The target was an HxlR-type helix-turn-helix domain protein from Actinomycetes. The site lay mostly on its helices, with short loops along one edge.

Target sequence: MAGACPSRAVLEHVTSKWGSLTLTALSSEPARFGELRRTIGGISEKMLSQTLKSLESDGLVDRRVQSTTPLHVDYALTPSGQTVAQAVRTLVLAVYDVMPEVLKVADSA

The binder was an antibody Fv, with its heavy chain (HC) and light chain (LC) each numbered sequentially. Residues without a chain label belong to the target.

Starting design: VH: QVQLVQSGAELKKPGASVKLSCKASGYTFTDYYISWVKQATGQGLEWIGEIDPEDGGTYYNEKFKGRATLTADKSTSTAYMELRSLRSEDSAVYFCARSHPLVGMQIWGTGTTVTVSS VL: DIQMTQSPSSLSASVGDRVTITCKASDHVGDFLAWYQQKPGQAPRLLISGADYLRTGVPSRFSGSGTGKDYTLTISSLQPEDFATYYCQQGYRLSVTFGGGTKVEIK

A model of the two together, with the target as the first chain:
Amino acid sequence: MAGACPSRAVLEHVTSKWGSLTLTALSSEPARFGELRRTIGGISEKMLSQTLKSLESDGLVDRRVQSTTPLHVDYALTPSGQTVAQAVRTLVLAVYDVMPEVLKVADSA
Amino acid sequence: QVQLVQSGAELKKPGASVKLSCKASGYTFTDYYISWVKQATGQGLEWIGEIDPEDGGTYYNEKFKGRATLTADKSTSTAYMELRSLRSEDSAVYFCARSHPLVGMQIWGTGTTVTVSS
Amino acid sequence: DIQMTQSPSSLSASVGDRVTITCKASDHVGDFLAWYQQKPGQAPRLLISGADYLRTGVPSRFSGSGTGKDYTLTISSLQPEDFATYYCQQGYRLSVTFGGGTKVEIK
Repeated sequence: MAGACPSRAVLEHVTSKWGSLTLTALSSEPARFGELRRTIGGISEKMLSQTLKSLESDGLVDRRVQSTTPLHVDYALTPSGQTVAQAVRTLVLAVYDVMPEVLKVADSA
Repeated sequence: QVQLVQSGAELKKPGASVKLSCKASGYTFTDYYISWVKQATGQGLEWIGEIDPEDGGTYYNEKFKGRATLTADKSTSTAYMELRSLRSEDSAVYFCARSHPLVGMQIWGTGTTVTVSS
Repeated sequence: DIQMTQSPSSLSASVGDRVTITCKASDHVGDFLAWYQQKPGQAPRLLISGADYLRTGVPSRFSGSGTGKDYTLTISSLQPEDFATYYCQQGYRLSVTFGGGTKVEIK
């Protein structure tokens, strides 16, 4: 019997608080770890590292060595990552936009 | 309905402190940040800081760090801002707003006027 | 801190005019950019999230564009009710900054 669906795991990663913010932060341009940490704000080094590792394992983010003298490493969305980031960004914005109406329905129930 | 209800106007003397409240209703208080924004008469908007009600984590504008203290009470769904060592330039309307990094500040309180006069 | 330079500081325009307001960030802010409208005596109203997402209930004559450091709010056909001050805002948790505002006056 198969365990959890792989697509469900990826969906959970990309819609998580830190996953969605990381994908959004990378959607404009590649960034170094420190730049991402400053951009997202409030994310710990451990949490950002875990998030990037998760998204890298999903094939959505690449860790890239841009040069070795001096060492320059950044993170960038893969083509699949670009597709997912665009969709996730739109989903987050839409959900937050419609919440007042959703809450009105819940109050009426 | 989603609301942020702010405490009433305050009149203070220089050197005093003020503690403003912002009571949230109509949503899960711990799901969103609460930001505080200053607007002096005829001036623009100035962010003071924000709090994550989930764990009490705070982030401050450097200008207010050391004078402003943000707190939140989960049991009453109320955020607080205390501003110490008041000066005349602290006279302003102070807003609380429910915020999210990507969305912005979607829900605003009506503001609390603070007047600091010698 | 990321500074948001908003221009112009004020403008006058006629009903029906196309109005463009710009914000320039001192560093990359990506999609973490919002636009607000504020009328005298009121709290700001969120118009645009994520640089270009028009909020439900905001008239379609409003639009946002831009990425990276350069952002634009456009009102395609100015209406009398659009008299207000407009602000941009970058939304990163460690540092939140507003532009200086643009006062739009209707001739």

At the start, CDR-H3 rested on L21, T24, V92, L93 and Y96. CDR-L2 faced the same helix as Y96, from R89 to D97, while CDR-L1 and CDR-L3 reached toward E29 and the stretch around T39. All structures and changes in binding were computed by a model, not measured. Each candidate was built on, and compared with, the best design so far, called the template.

The first candidate carried LC D31Y, in CDR-L1, where the aspartate lay against R89 and formed a salt bridge with it. It ranked better and became the template. The tyrosine kept contact with R89 and also reached T24 and S27, although the backbone of LC G50 lost its hydrogen bond to R89. A broad ring covering more of the surface apparently outweighed the lost charge pair.

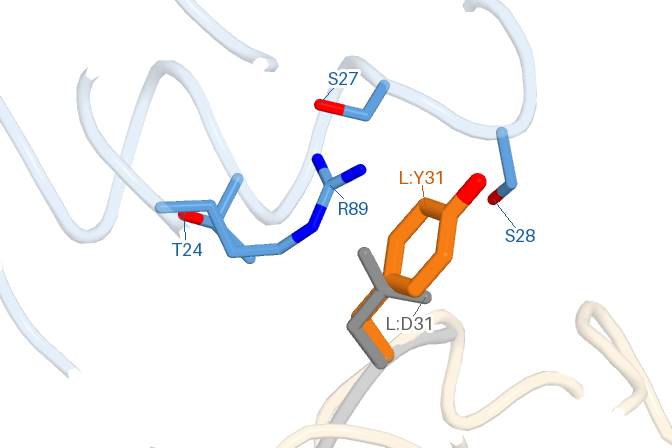
LC D31Y beside T24, S27, S28 and R89, with the old side chain gray, the new one orange and target residues blue. Here and below, any dashes link polar atoms that lie close in one sampled model; a bond that most other predictions lack is treated as absent in the text.

Next, LC R55M was paired with LC Y92R. The CDR-L2 arginine had a salt bridge to D97, and the CDR-L3 tyrosine touched T39 and I40. The modelled interface improved, and both mutations were carried forward. LC M55 still lay against D97, while LC R92 formed a salt bridge with E29 and a hydrogen bond with T39. HC Q106 also gained a hydrogen bond to the D97 backbone. The new polar contacts may have paid for the lost one, but neither mutation could be credited alone.

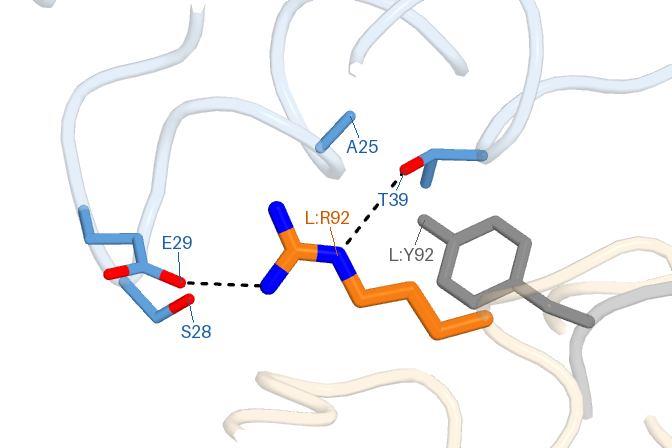
LC Y92R near A25, S28, E29 and T39, with the old binder laid onto the new pose.

LC S49L changed a framework serine that only grazed L93. The candidate ranked far worse and was dropped. The leucine did pack against L93, and LC G50 and LC D52 made polar contacts with R89. However, HC L102 lost R89, and HC Q106 lost its hydrogen bond to the Y96 backbone. Extra bulk here probably disturbed the seating of CDR-H3.

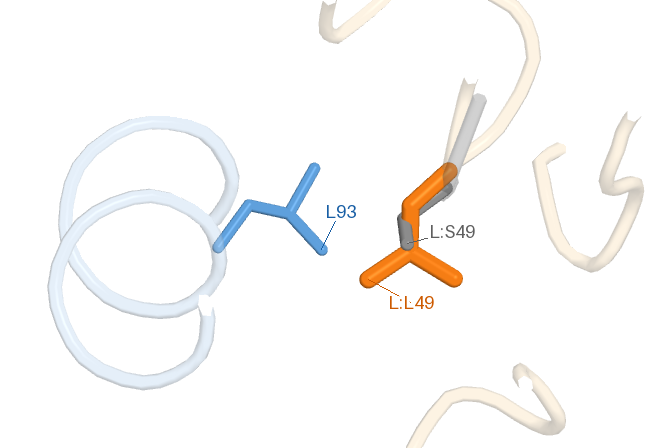
LC S49L and the target's L93.

Another candidate combined LC M55Q, at the methionine resting on D97, with LC R92Y, at the arginine bonded to E29 and T39. The calculation disfavored it, so the template stood. The glutamine hardly reached D97, and the restored tyrosine touched T39 without the salt bridge or hydrogen bond. Both positions lost contact, and either could have accounted for the decline.

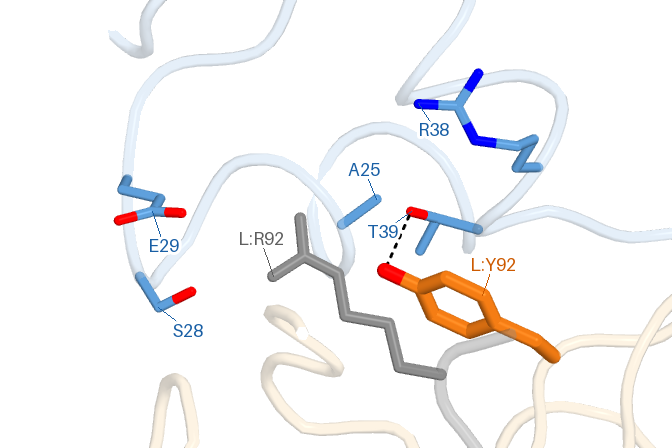
LC R92Y with A25, S28, E29, R38 and T39.

In CDR-L3, LC R93K replaced an arginine that sat close to the like charge of R38. It was predicted to be harmless but no help, and was not kept. The lysine found no stable partner, while LC R92 gained a hydrogen bond to the A25 backbone. Exchanging one long, positive side chain for another seemed to matter little.

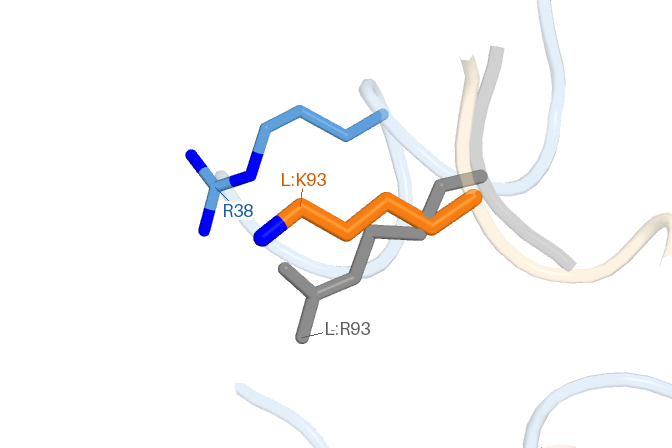
LC R93K and the target's R38.

LC H28R and LC T56Y were tried together. The CDR-L1 histidine lay against E29, and the CDR-L2 threonine hydrogen-bonded to D97 through both backbone and side chain. The ranking hardly moved, and the template was unchanged. LC R28 added a salt bridge to E29, LC Y56 kept only the backbone bond to D97, and HC L102 lost T24. Gains and losses may have cancelled, or each may have been unimportant.

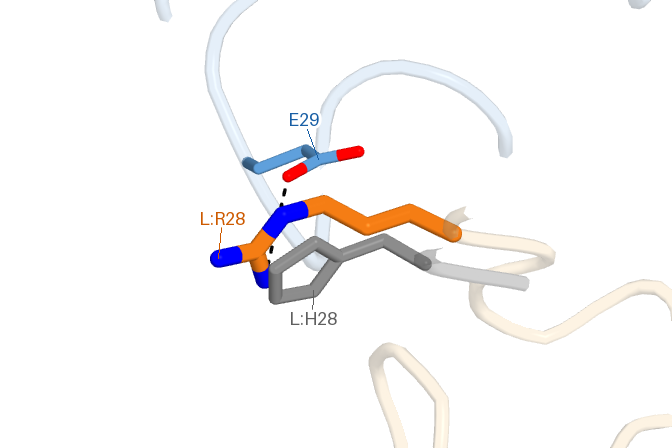
LC H28R and the target's E29.

LC R93G removed the side chain of the arginine near R38 altogether. The calculation favored this candidate, which became the template. The glycine formed a backbone-to-backbone hydrogen bond with T39, and HC H100 gained a hydrogen bond to Y96, though HC L102 left T24. Lysine had also escaped close contact with R38, without benefit, so relief of repulsion was probably not the whole explanation. Glycine's flexibility may have let the loop bring its backbone up to the target.

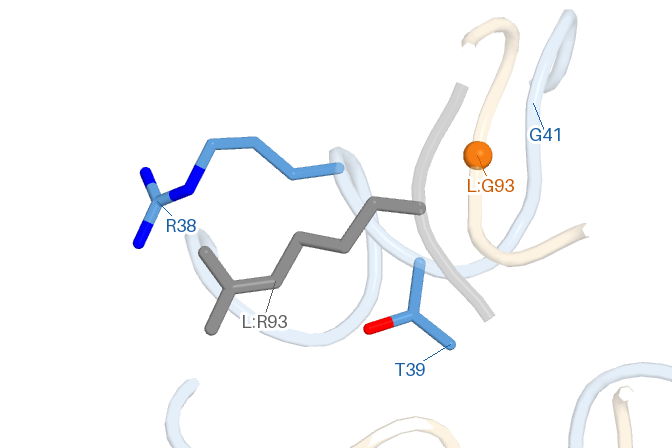
LC R93G with R38, T39 and G41.

In CDR-H3, HC V103I lengthened a valine that rested on Y96. The candidate ranked about level with the template and was set aside. The isoleucine retained Y96 and also touched L93. This hydrophobic patch seemed to accommodate another methylene group without rewarding it.

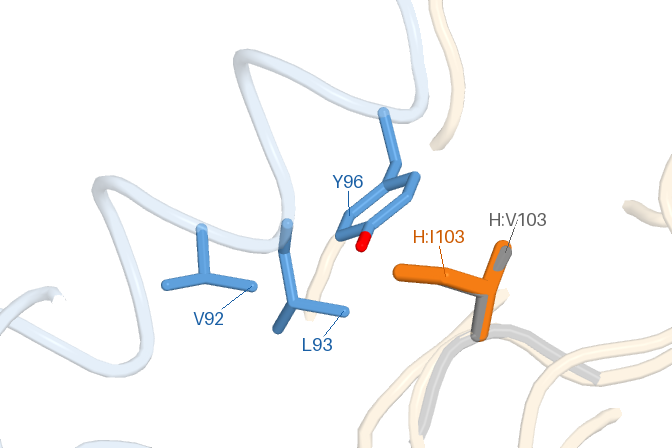
HC V103I with V92, L93 and Y96.

LC Y53I altered a CDR-L2 tyrosine that lay across L93, A94 and D97 and hydrogen-bonded to D97. The modelled interface deteriorated sharply, and the tyrosine was retained. Isoleucine reached only L93. CDR-H3 shifted too, gaining L21 and T24 while HC L102 lost L93. A shorter, branched side chain apparently could not replace the ring's span along the helix or its hydroxyl.

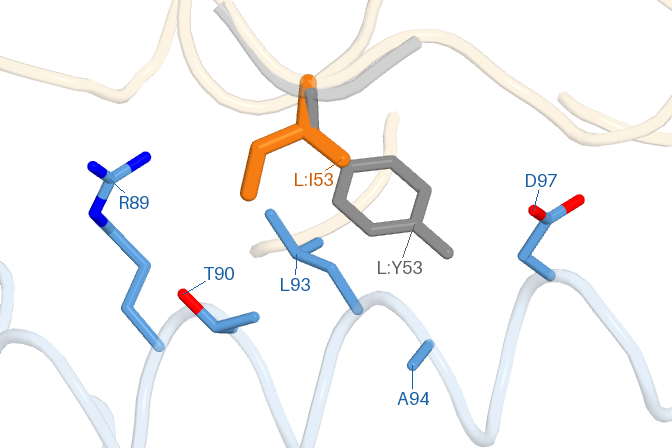
LC Y53I with R89, T90, L93, A94 and D97.

LC Y31N put a small amide in place of the CDR-L1 tyrosine, which by then covered S27, S28 and R89. It was predicted to be very harmful and was discarded. The asparagine only brushed R89, and HC L102 traded L93 for T24. LC G50 and LC D52 formed polar contacts with R89, but these evidently did not make up for the surface left uncovered.

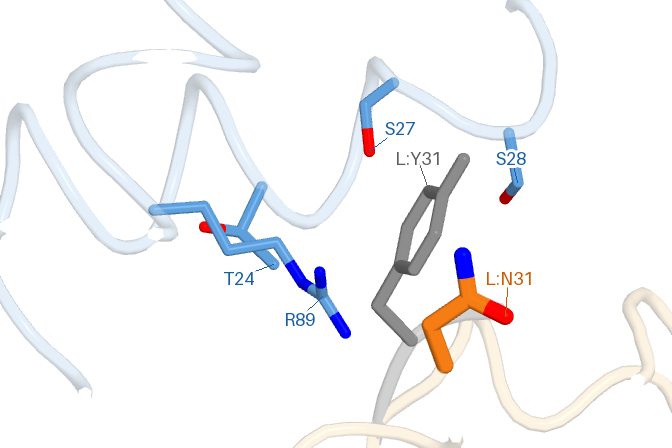
LC Y31N with T24, S27, S28 and R89.

With LC Y53E, the tyrosine spanning L93, A94 and D97 became an acid. This ranked far below the template, which stayed in place. Glutamate touched only L93, and a new contact between HC L102 and V92 did not rescue it. A negative charge near D97 may have been unwelcome, but neutral isoleucine had also fared badly, pointing to loss of the tyrosine's contacts as the shared cause.

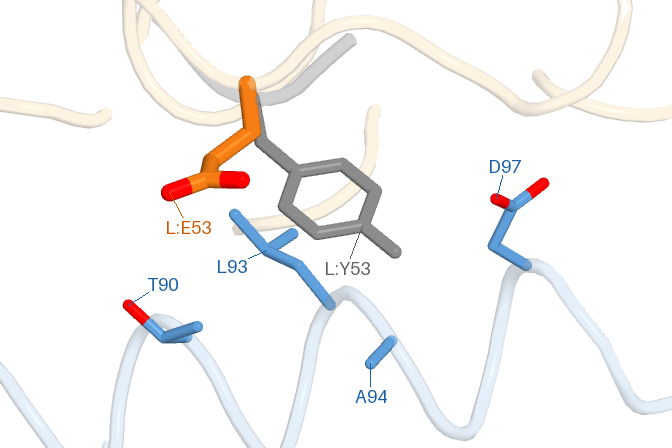
LC Y53E with T90, L93, A94 and D97.

LC Y53S changed the same tyrosine, together with LC L54P at a neighboring leucine that only skimmed D97. The pair was strongly disfavored and was not adopted. The serine scarcely reached L93, and the proline remained marginal to D97. HC V2 lost P100, and HC H100 lost its hydrogen bond to Y96. Serine's hydroxyl was presumably held too far back to stand in for tyrosine's, although proline may also have distorted the loop.

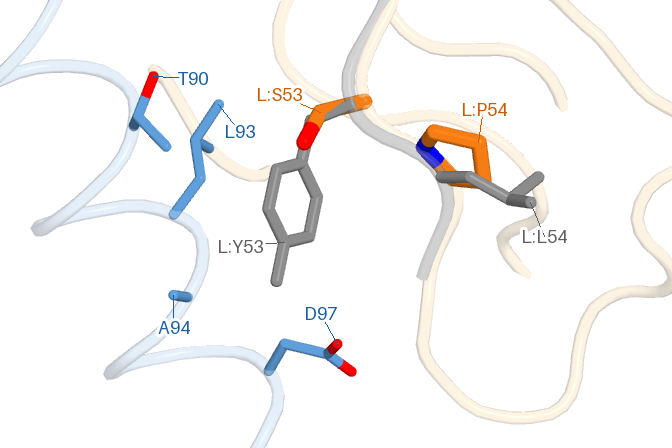
LC Y53S and LC L54P with T90, L93, A94 and D97.

LC Y31M offered a flexible, nonpolar side chain in place of the ring on S27, S28 and R89. The candidate ranked worse, and the template was kept. Methionine packed against R89 but missed both serines, while LC G50 and LC D52 again bonded to R89. The penalty was smaller than for asparagine, consistent with methionine preserving part of the tyrosine's packing.

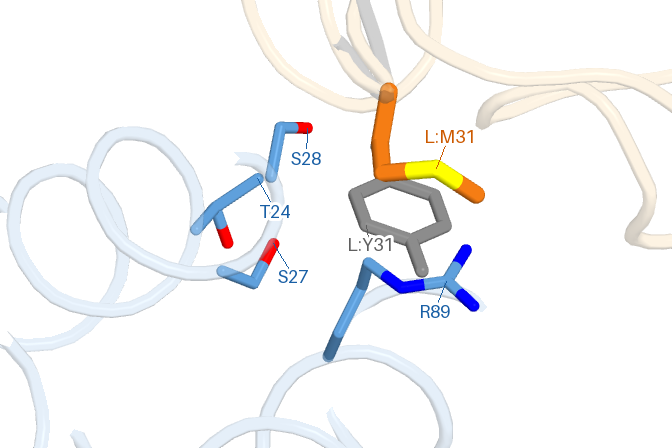
LC Y31M with T24, S27, S28 and R89.

LC G50Y added a ring at a CDR-L2 glycine that had only a glancing contact with L93. The calculation heavily disfavored it, and it went no further. The tyrosine packed against T24, R89 and L93 and hydrogen-bonded to S27 and the T24 backbone, while the HC gained contacts with R38. Yet HC L102 lost L93, HC Q106 lost its bond to the Y96 backbone, and LC H28 lost E29. The ring probably wedged the Fv into a different position, at the expense of established contacts.

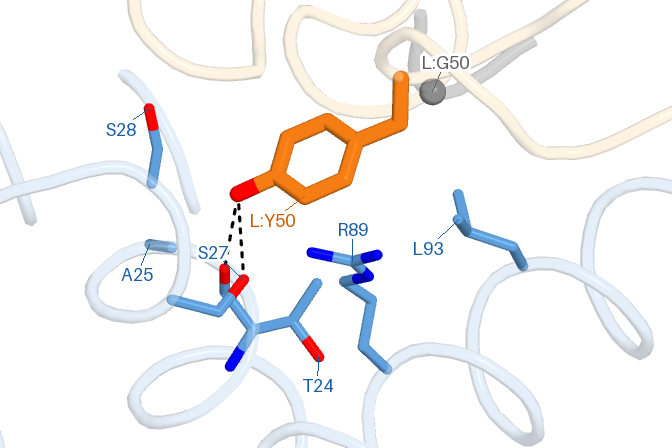
LC G50Y with T24, A25, S27, S28, R89 and L93.

LC Y31R came paired with LC L94G, changing the tyrosine on S27, S28 and R89 and a CDR-L3 leucine on G41. A large deterioration of the modelled interface ruled this candidate out. The arginine lay against R89, bringing like charges together, and the glycine made only faint contact with I40 and G41. New polar contacts from LC G50 and LC D52 to R89, and from LC T67 to S28, did not compensate. Losing the tyrosine was a likely cause, given the earlier variants, but the leucine's share could not be separated.

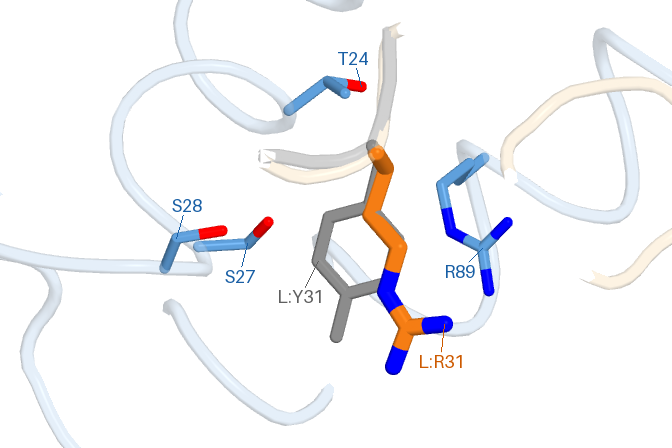
LC Y31R with T24, S27, S28 and R89.

LC R92K changed the CDR-L3 arginine, which in this template hydrogen-bonded to T39 and sat near R38, no longer pairing with E29. The calculation was indifferent, so arginine stayed. Lysine kept the packing on T39 without the hydrogen bond, and LC Y31 lost S28. That hydrogen bond therefore seemed dispensable, unless moving the charge away from R38 offset its loss.

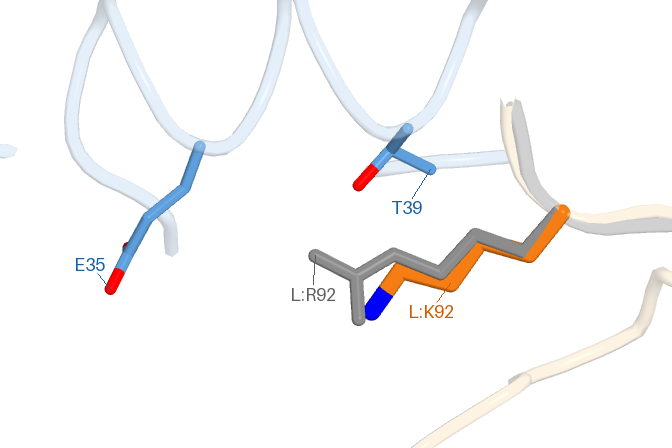
LC R92K with E35 and T39.

The best design overall was the template established by LC R93G, which also carried LC D31Y, LC R55M and LC Y92R. It ranked far better than the start, and its interface was predicted with confidence.

Final design: VH: QVQLVQSGAELKKPGASVKLSCKASGYTFTDYYISWVKQATGQGLEWIGEIDPEDGGTYYNEKFKGRATLTADKSTSTAYMELRSLRSEDSAVYFCARSHPLVGMQIWGTGTTVTVSS VL: DIQMTQSPSSLSASVGDRVTITCKASDHVGYFLAWYQQKPGQAPRLLISGADYLMTGVPSRFSGSGTGKDYTLTISSLQPEDFATYYCQQGRGLSVTFGGGTKVEIK

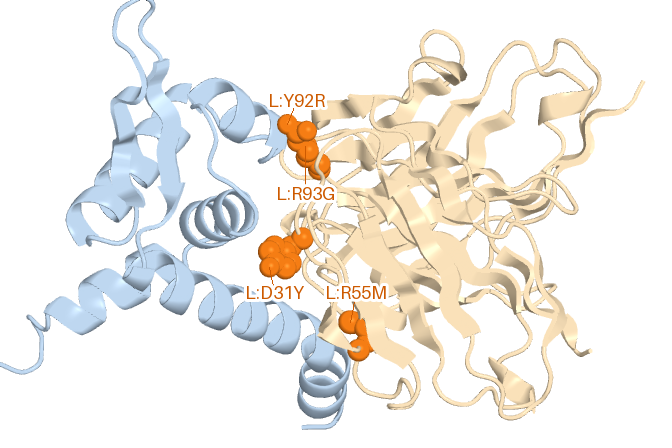
The whole final complex, with the target pale blue, the binder pale orange and side chains that differ from the start as orange spheres.

The predictions favored a binder that covered this target with two tyrosines: LC Y31 over S27, S28 and R89, and LC Y53 along L93 and A94 with a hydrogen bond to D97. Every candidate that replaced either ranked worse. In CDR-L3, they favored glycine at LC 93, its backbone bonded to T39, and accepted arginine or lysine at LC 92. Methionine at LC 55 was compatible with a good modelled interface but was never tested alone.

CDR-H3 supplied hydrophobic packing through HC L102 on R89 and L93 and through valine or isoleucine at HC 103 on Y96. HC H100 and HC Q106 added hydrogen bonds around Y96, though neither they nor HC L102 were mutated.

The predictions argued against bulk at LC 49 and LC 50, where larger side chains made new contacts but cost CDR-H3 some of its own. They also gave little reason to pursue salt bridges to R89 or E29 at the expense of other contacts. What they favored was broad aromatic coverage and a close backbone fit, with CDR-H3 left seated on the helix bearing L93 and Y96.